# Tuning a nanobody against a Micrococcales immunoglobulin-like domain protein

The target was the bacterial spore germination immunoglobulin-like domain-containing protein from Micrococcales.

Target sequence: MTRRRLPRIAALSGPEAAYAQHVEVHSPVSAGPAALTWTLTLVAADGSPLAESRTTSPDFPVPLADIAQVHLDVVGLVQTGEWEPVATVDGGARFRAAVHATPPPD

Starting nanobody, numbered sequentially along the chain: QVQLVESGGGSVQPGGSLRLSCVVSGYTVSSYPMGWFRQVPGKGLEWVSGISAYRGTTYYADSVKGRFTISQDNAKNTVYLQMNSLKPEDTAMYYCAANIFSPEEGRFNPYWGKGTQVTVSS

Backbone model:
Amino acid sequence: MTRRRLPRIAALSGPEAAYAQHVEVHSPVSAGPAALTWTLTLVAADGSPLAESRTTSPDFPVPLADIAQVHLDVVGLVQTGEWEPVATVDGGARFRAAVHATPPPD
Amino acid sequence: QVQLVESGGGSVQPGGSLRLSCVVSGYTVSSYPMGWFRQVPGKGLEWVSGISAYRGTTYYADSVKGRFTISQDNAKNTVYLQMNSLKPEDTAMYYCAANIFSPEEGRFNPYWGKGTQVTVSS
């Protein structure tokens, strides 16, 4: 059974992104010497994924909020909650934070 | 063009204090995460401290917690590292860095200053 690929976060319209309740950031993976790739998922209230994006960074500490903010801003979302760990079955670490849509201008 | 210029390094006795400055041009300091790194010759680069673009949250390596404070002054477009209770093992070249996001590449790219030397010795 072939699973459908998720759209990238930047591809969501404002109304589509407004269904997001959380952003999840997965533990990064190596992307070569001194580089890490992060996977981010927007998740609806029922736990279903809405969109997924990747971001590369240097392999030194970068706060999760900074990783997420560059994707949230594009679709009119803001982080409203603190990061908390998410239980995983595969042993990988994930963290999530609450988000909500910003009010539209005028 | 982005430029970062560190200053404030020097020689100091153990237990002393120094304040490093990183004057930034080409972008606004609060727009992206910034940090301080250090390197002893012949060793790898060590992350020391960072400040998030999200709410200005500050982060520190365990080896400097309680002794070092990162801060920023948006009016001067400058990031600081206040270093107190300095130890001989803090001797290093200190670099300011910015982690600037490229939407086209989908990546954060590091920008570095040229460094300022800190020497802690009797």

All structures and binding changes were predicted by computer, not measured in the lab.

## Step 1: S52A+N99D

Binding after S52A+N99D was predicted to be far weaker. The binder's Ser52, in CDR2, had hydrogen-bonded to target Asp66, while its Asn99, in CDR3, lay against target Pro58 and Phe60. The variant could not be placed reliably, perhaps because alanine lacks the hydroxyl and aspartate brings charge to a nonpolar patch. The starting design remained the current lead.

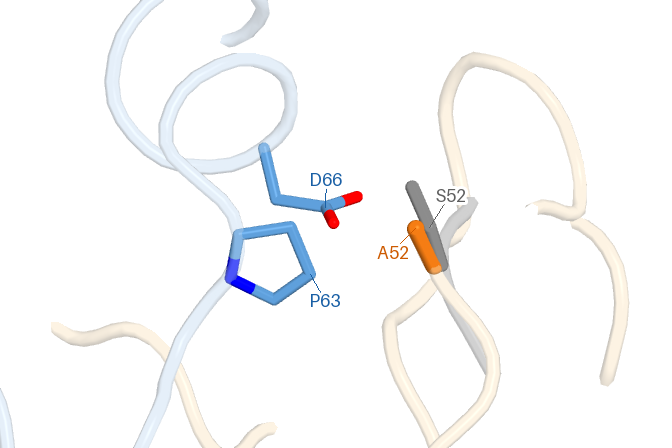
S52A overlaid on the earlier pose, with the old side chain gray, the new one orange, and target Pro63 and Asp66 blue. The close-ups each come from a single predicted structure, whose polar contacts are dashed; some don't hold up in repeat predictions, and the text doesn't count them.

## Step 2: R55E+F101R

Under R55E+F101R, modelled binding was severely impaired. Arg55 in CDR2 had formed a salt bridge with target Glu82, and Phe101 in CDR3 had covered target Thr55 and Val70. No convincing complex emerged. Either reversing the first charge or adding one to a hydrophobic contact could have been responsible.

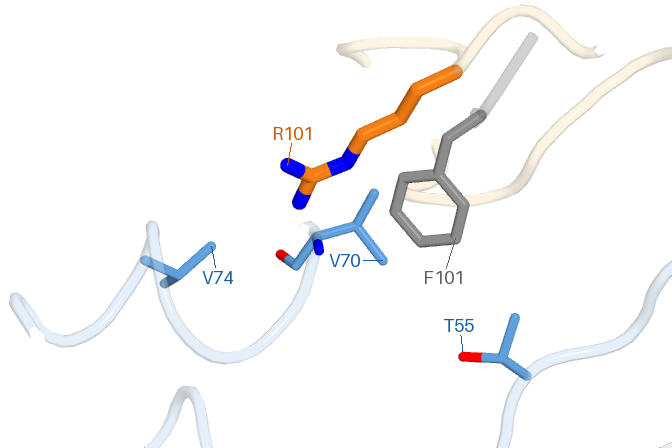
F101R on the earlier pose, beside target Thr55, Val70 and Val74.

## Step 3: Y59L+N99G

Y59L+N99G was expected to weaken binding greatly. Tyr59 in CDR2 had rested on target Pro63, and binder Asn99 on target Pro58 and Phe60. Both replacements offered less surface for packing, a plausible cost, although the variant's position was too uncertain to inspect.

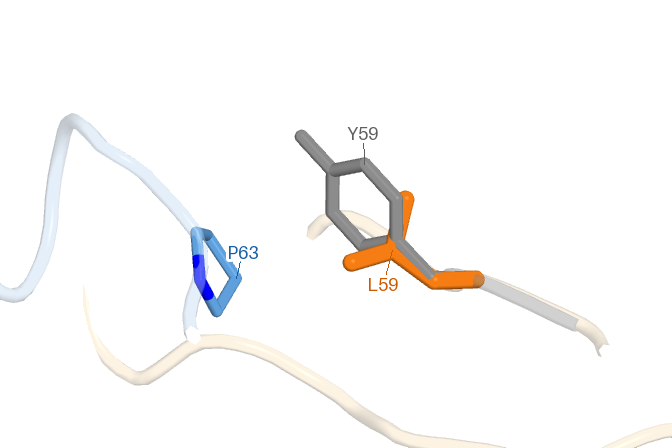
Y59L on the earlier pose, beside target Pro63.

## Step 4: N99Y+F108V

N99Y+F108V made the nanobody bind far worse in the prediction. Phe108 in CDR3 had nestled among target Thr55, Ser57, Ile67 and Val70, a span that valine probably could not fill. With no dependable structure, the effect of the binder's new Tyr99 remained unknown.

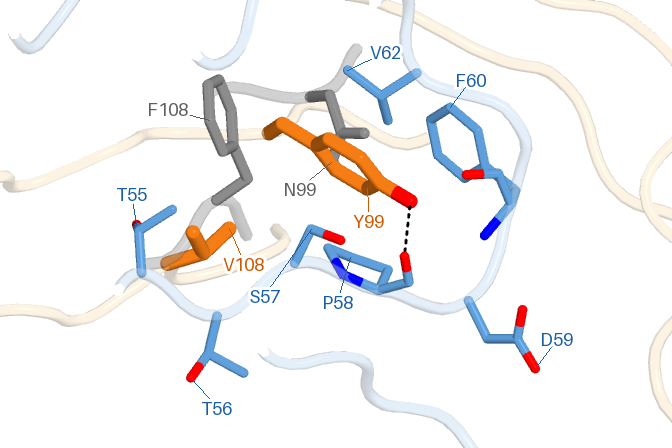
F108V and N99Y with the target stretch from Thr55 to Phe60, and Val62.

## Step 5: A97Y+N99F

Binding after A97Y+N99F was predicted to be far stronger. At the base of CDR3, Ala97 had made no lasting contact, whereas Tyr97 reached target Phe60. Binder Phe99 kept the contacts with target Pro58 and Phe60 and added Val62.

Nearby, the binder's framework Trp47 also met target Phe60, and its Tyr59 gained packing and a hydrogen bond to the backbone of target Pro61. The two new rings probably enclosed this nonpolar loop more fully, though neither was tested alone. This variant became the current lead.

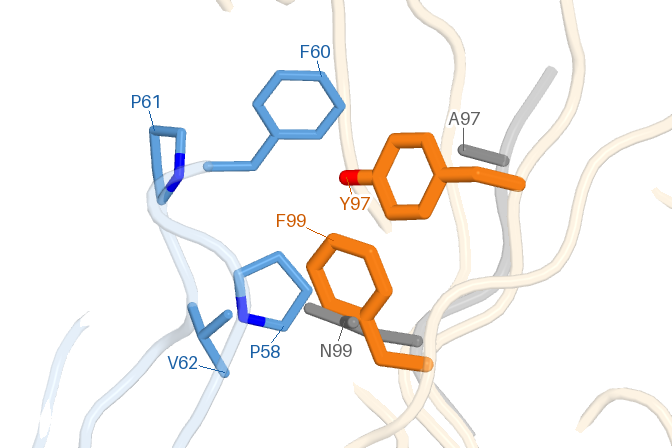
A97Y and N99F with target Pro58, Phe60, Pro61 and Val62.

## Step 6: A53G+F99G

Under A53G+F99G, computed binding was impaired. Gly53 in CDR2 preserved the backbone hydrogen bond to target Asp66, but binder Gly99 only grazed target Phe60 and lost Pro58 and Val62. The contacts recently gained by binder Trp47 and Tyr59 vanished too. New packing elsewhere, including binder Tyr32 on target Val70, apparently could not compensate.

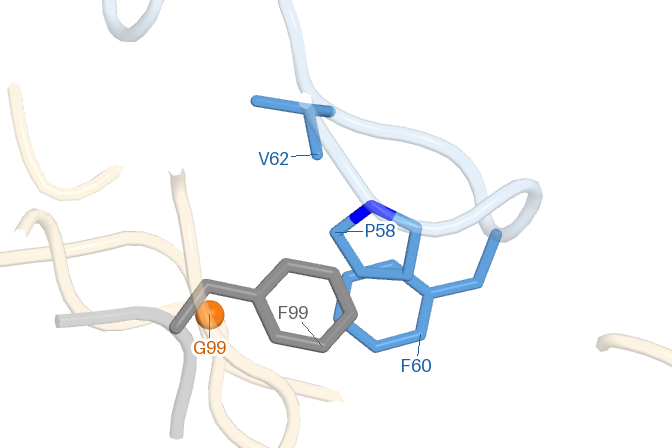
F99G with target Pro58, Phe60 and Val62.

## Step 7: P33V+S52R

P33V+S52R was expected to weaken binding sharply. Pro33 in CDR1 and Ser52 in CDR2 had both met target Asp66, through packing and a hydrogen bond respectively. Arginine can pair with aspartate, but no trustworthy arrangement appeared. Its bulk, or the loss of proline's rigidity, may have disturbed the fit.

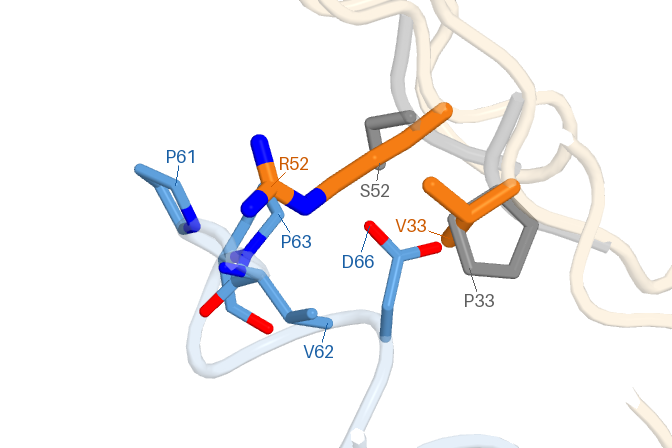
P33V and S52R on the earlier pose, near target Pro63 and Asp66.

## Step 8: Y54L+Y97R

Y54L+Y97R made the nanobody a much poorer predicted binder. Tyr54 in CDR2 had leaned against target Ala65 and Gln79, and binder Tyr97 against target Phe60. The new contacts were unresolved, but removing both rings likely cost packing in two places.

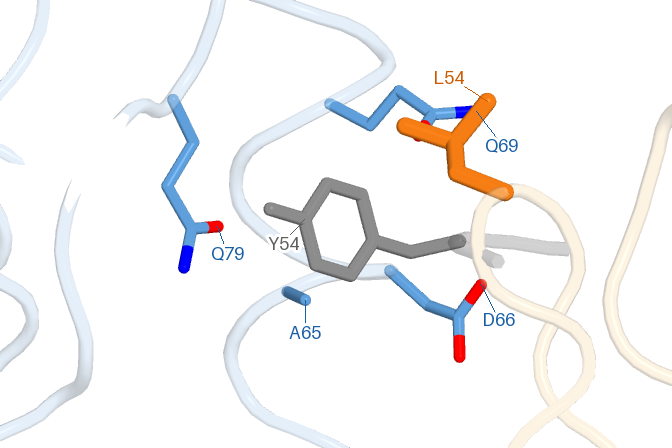
Y54L on the earlier pose, near target Ala65, Asp66, Gln69 and Gln79.

## Step 9: P33K+S52W

Binding after P33K+S52W was computed to be much weaker, with no reliable placement. The binder's compact Pro33 and Ser52 had both sat against target Asp66. Lysine and tryptophan may have crowded that spot, despite lysine's complementary charge.

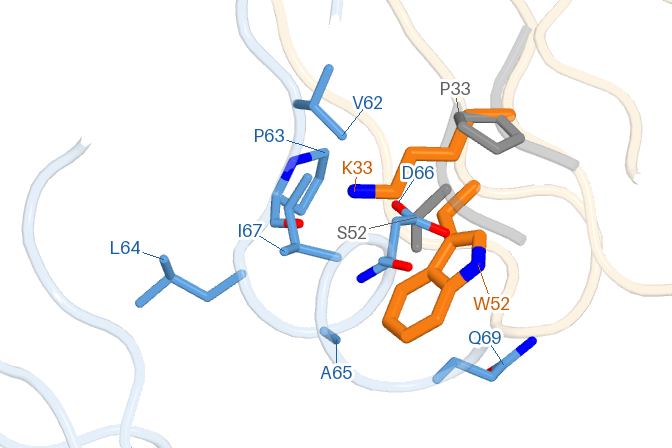
P33K and S52W on the earlier pose, near target Pro63, Ala65 and Asp66.

## Step 10: F101Y+G106A

Under F101Y+G106A, predicted binding was improved. In CDR3, Tyr101 covered target Thr55 and Val70 as phenylalanine had, and Ala106 retained the backbone-to-backbone hydrogen bond with target Thr56. These unchanged contacts did not explain the gain, though alanine may have stiffened the loop. Both substitutions joined the current lead.

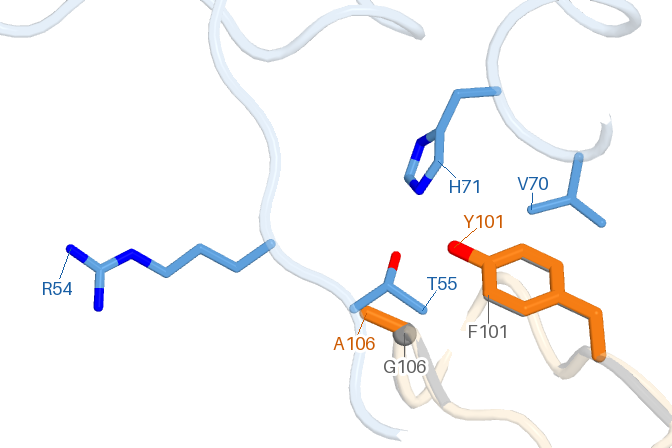
F101Y and G106A with target Arg54, Thr55, Val70 and His71.

## Step 11: S52N+Y101W

S52N+Y101W was expected to reduce binding severely. Binder Ser52 had bonded to target Asp66, and binder Tyr101 had touched target Thr55 and Val70. Each replacement offered similar chemistry in a larger shape, so size may have mattered, but no credible complex was available to check.

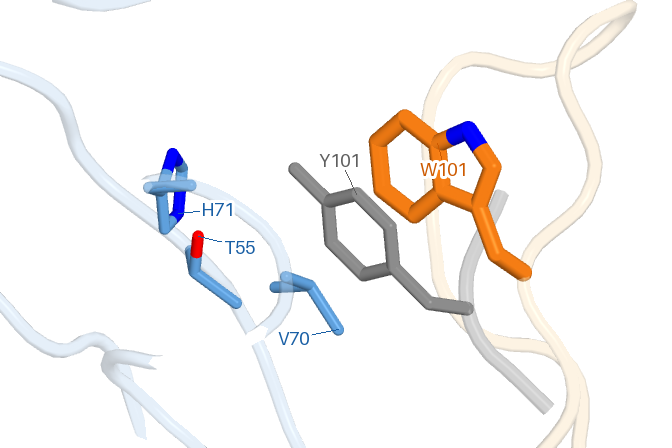
Y101W on the earlier pose, beside target Thr55, Val70 and His71.

## Step 12: Y59F+A106R

Y59F+A106R made the nanobody bind worse in the model. Binder Phe59 still lay against target Pro61 and Pro63 but lacked the hydroxyl that had bonded to the Pro61 backbone. Binder Arg106 kept its backbone bond to target Thr56 while pressing against target Arg8. The missing hydrogen bond and the neighbouring positive charges were both plausible costs.

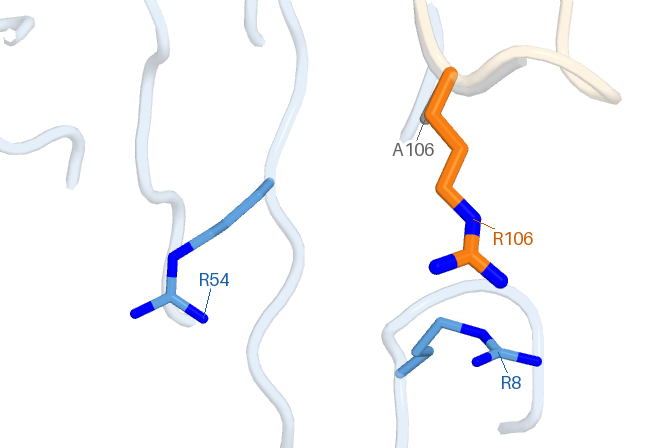
A106R with target Arg8 and Arg54.

## Step 13: Y97F+F99Y

Binding after Y97F+F99Y was predicted to be far weaker. Binder Tyr99 retained the contacts with target Pro58, Phe60 and Val62, but binder Phe97 no longer held steadily against the target. The binder's Trp47 also lost target Phe60, and its Tyr59 lost target Pro61. Moving one hydroxyl between rings apparently unsettled the packing around this loop.

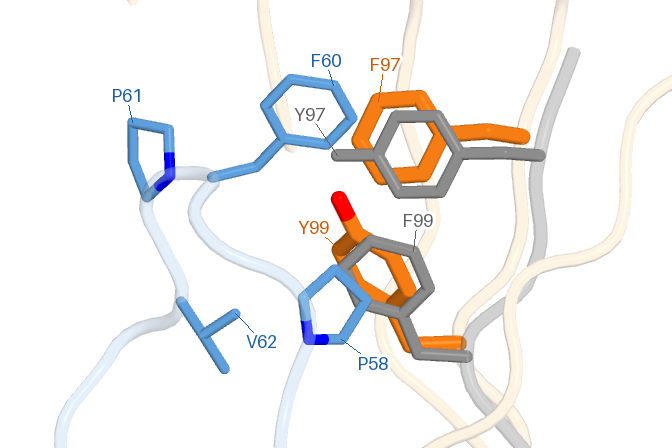
Y97F and F99Y with target Pro58, Phe60, Pro61 and Val62.

## Step 14: F108L+P110S

Under F108L+P110S, modelled binding was badly impaired, and the orientation became uncertain. In CDR3, Phe108 had bridged the target's strand at Thr55 and Ser57 and its helix at Ile67 and Val70, while binder Pro110 met target Pro58. Leucine probably filled less space, and serine may have loosened the loop.

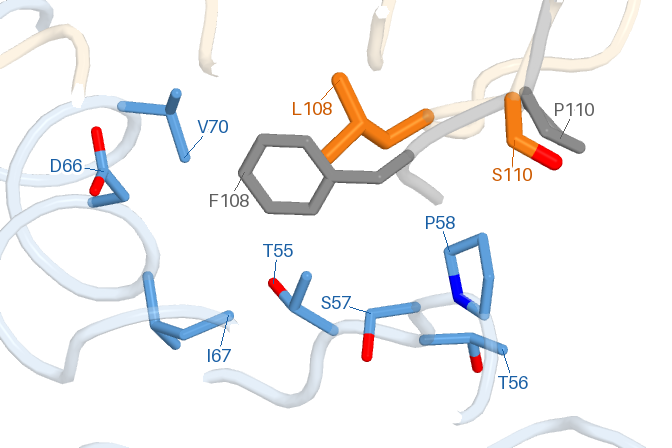
F108L and P110S on the earlier pose, near target Thr55, Pro58, Ile67 and Val70.

## Step 15: A53N+F108T

A53N+F108T was expected to weaken binding drastically, and it gave no well-defined complex. Binder Ala53 had bonded to target Asp66 through its backbone, which asparagine could in principle also do. Small, polar threonine seemed a poor substitute for the ring against target Ile67 and Val70, though the two effects could not be separated.

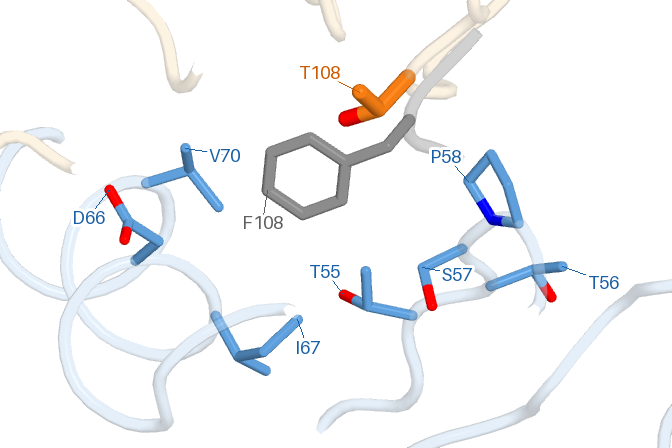
F108T on the earlier pose, near target Thr55, Ser57, Ile67 and Val70.

## Step 16: S52R+F99V

S52R+F99V made predicted binding much worse. Binder Arg52 replaced serine's hydrogen bond with a salt bridge to target Asp66, and binder Val99 still reached target Pro58, Phe60 and Val62. However, the binder's Tyr54 lost target Ala65 and Gln79, and its Trp47 lost target Phe60. The salt bridge apparently did not repay that lost packing.

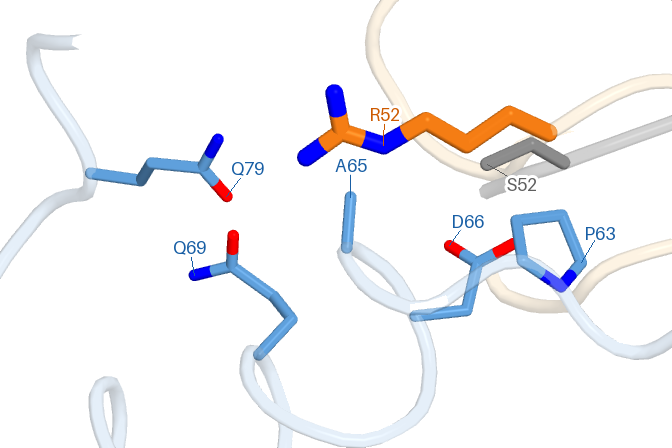
S52R with target Pro63, Ala65, Asp66 and Gln79.

## Step 17: Y59V+Y101N

Binding after Y59V+Y101N was computed to be far weaker. Binder Tyr59 had held target Pro61 and Pro63, while binder Tyr101 had covered target Thr55 and Val70. The shorter side chains probably could not reproduce those contacts, although their positions remained in doubt.

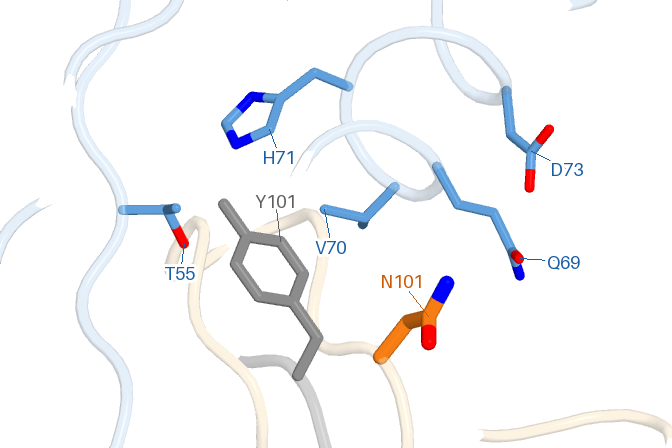
Y101N with target Thr55, Val70 and His71.

## Step 18: Y54N+P110I

Under Y54N+P110I, expected binding was greatly impaired. Binder Asn54 kept target Ala65, lost Gln79, and made hydrogen bonds to Asp66 and Gln69. Binder Ile110 kept target Pro58 and added Phe60. The contacts alone did not account for so large a decline; tyrosine's broad surface or proline's rigidity may have mattered.

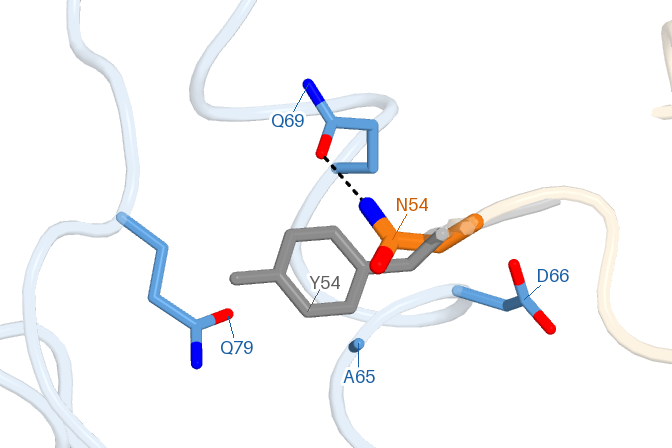
Y54N with target Ala65, Asp66, Gln69 and Gln79.

## Step 19: A53T+Y59K

A53T+Y59K was expected to weaken binding severely. Binder Thr53 added a hydrogen bond to target Asp66, and binder Arg55 paired with target Glu82. Yet the binder's Lys59 lost tyrosine's hold on target Pro61 and Pro63, and its Trp47 lost target Phe60. Polar gains again seemed unable to offset lost ring packing.

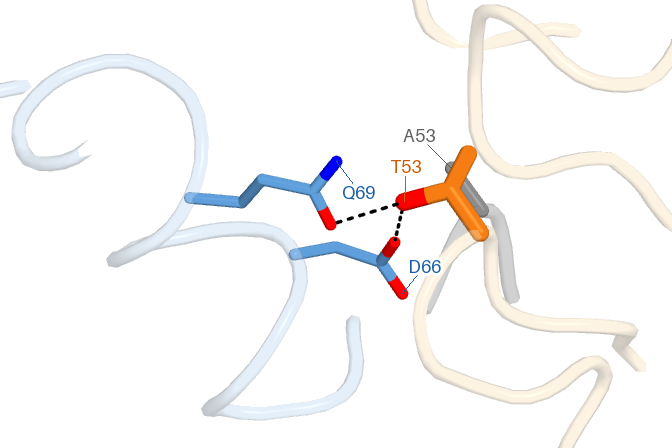
A53T with target Asp66 and Gln69.

## The resulting design

The best design overall came from step 10. It carried A97Y+N99F+F101Y+G106A and was predicted to bind far better than the starting nanobody.

Final sequence: QVQLVESGGGSVQPGGSLRLSCVVSGYTVSSYPMGWFRQVPGKGLEWVSGISAYRGTTYYADSVKGRFTISQDNAKNTVYLQMNSLKPEDTAMYYCYAFIYSPEEARFNPYWGKGTQVTVSS

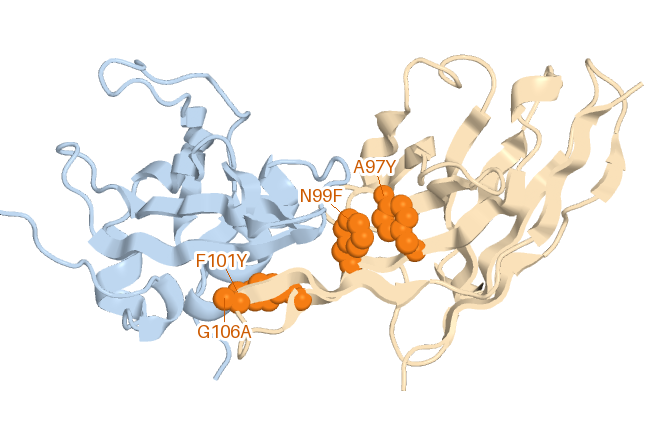
The final complex, with the target pale blue, the binder pale orange, and side chains that differ from the start as orange spheres.

## What this target wants from a binder

The predictions favored aromatic side chains around the target's Pro58 to Pro63 segment, supplied by binder Phe37, Trp47, Tyr59, Tyr97 and Phe99, with Tyr59 also donating a hydrogen bond. They favored further rings, binder Tyr101 and Phe108, against target Thr55 and Val70, alongside backbone bonds from binder Ala106 and Phe108 to target Thr56.

Around target Asp66, the preferred binder residues were compact: Pro33, Ala53 and the hydrogen-bonding Ser52. Binder Tyr54 against target Ala65 and Gln79, and binder Pro110 against target Pro58, completed the packing.

Because substitutions came in pairs, these individual preferences remained inferences. On the binder, the predictions argued against shrinking the interface rings, enlarging positions 33 and 52, moving the hydroxyl from 97 to 99, placing positive charge at 106, or trading packing for extra polar bonds.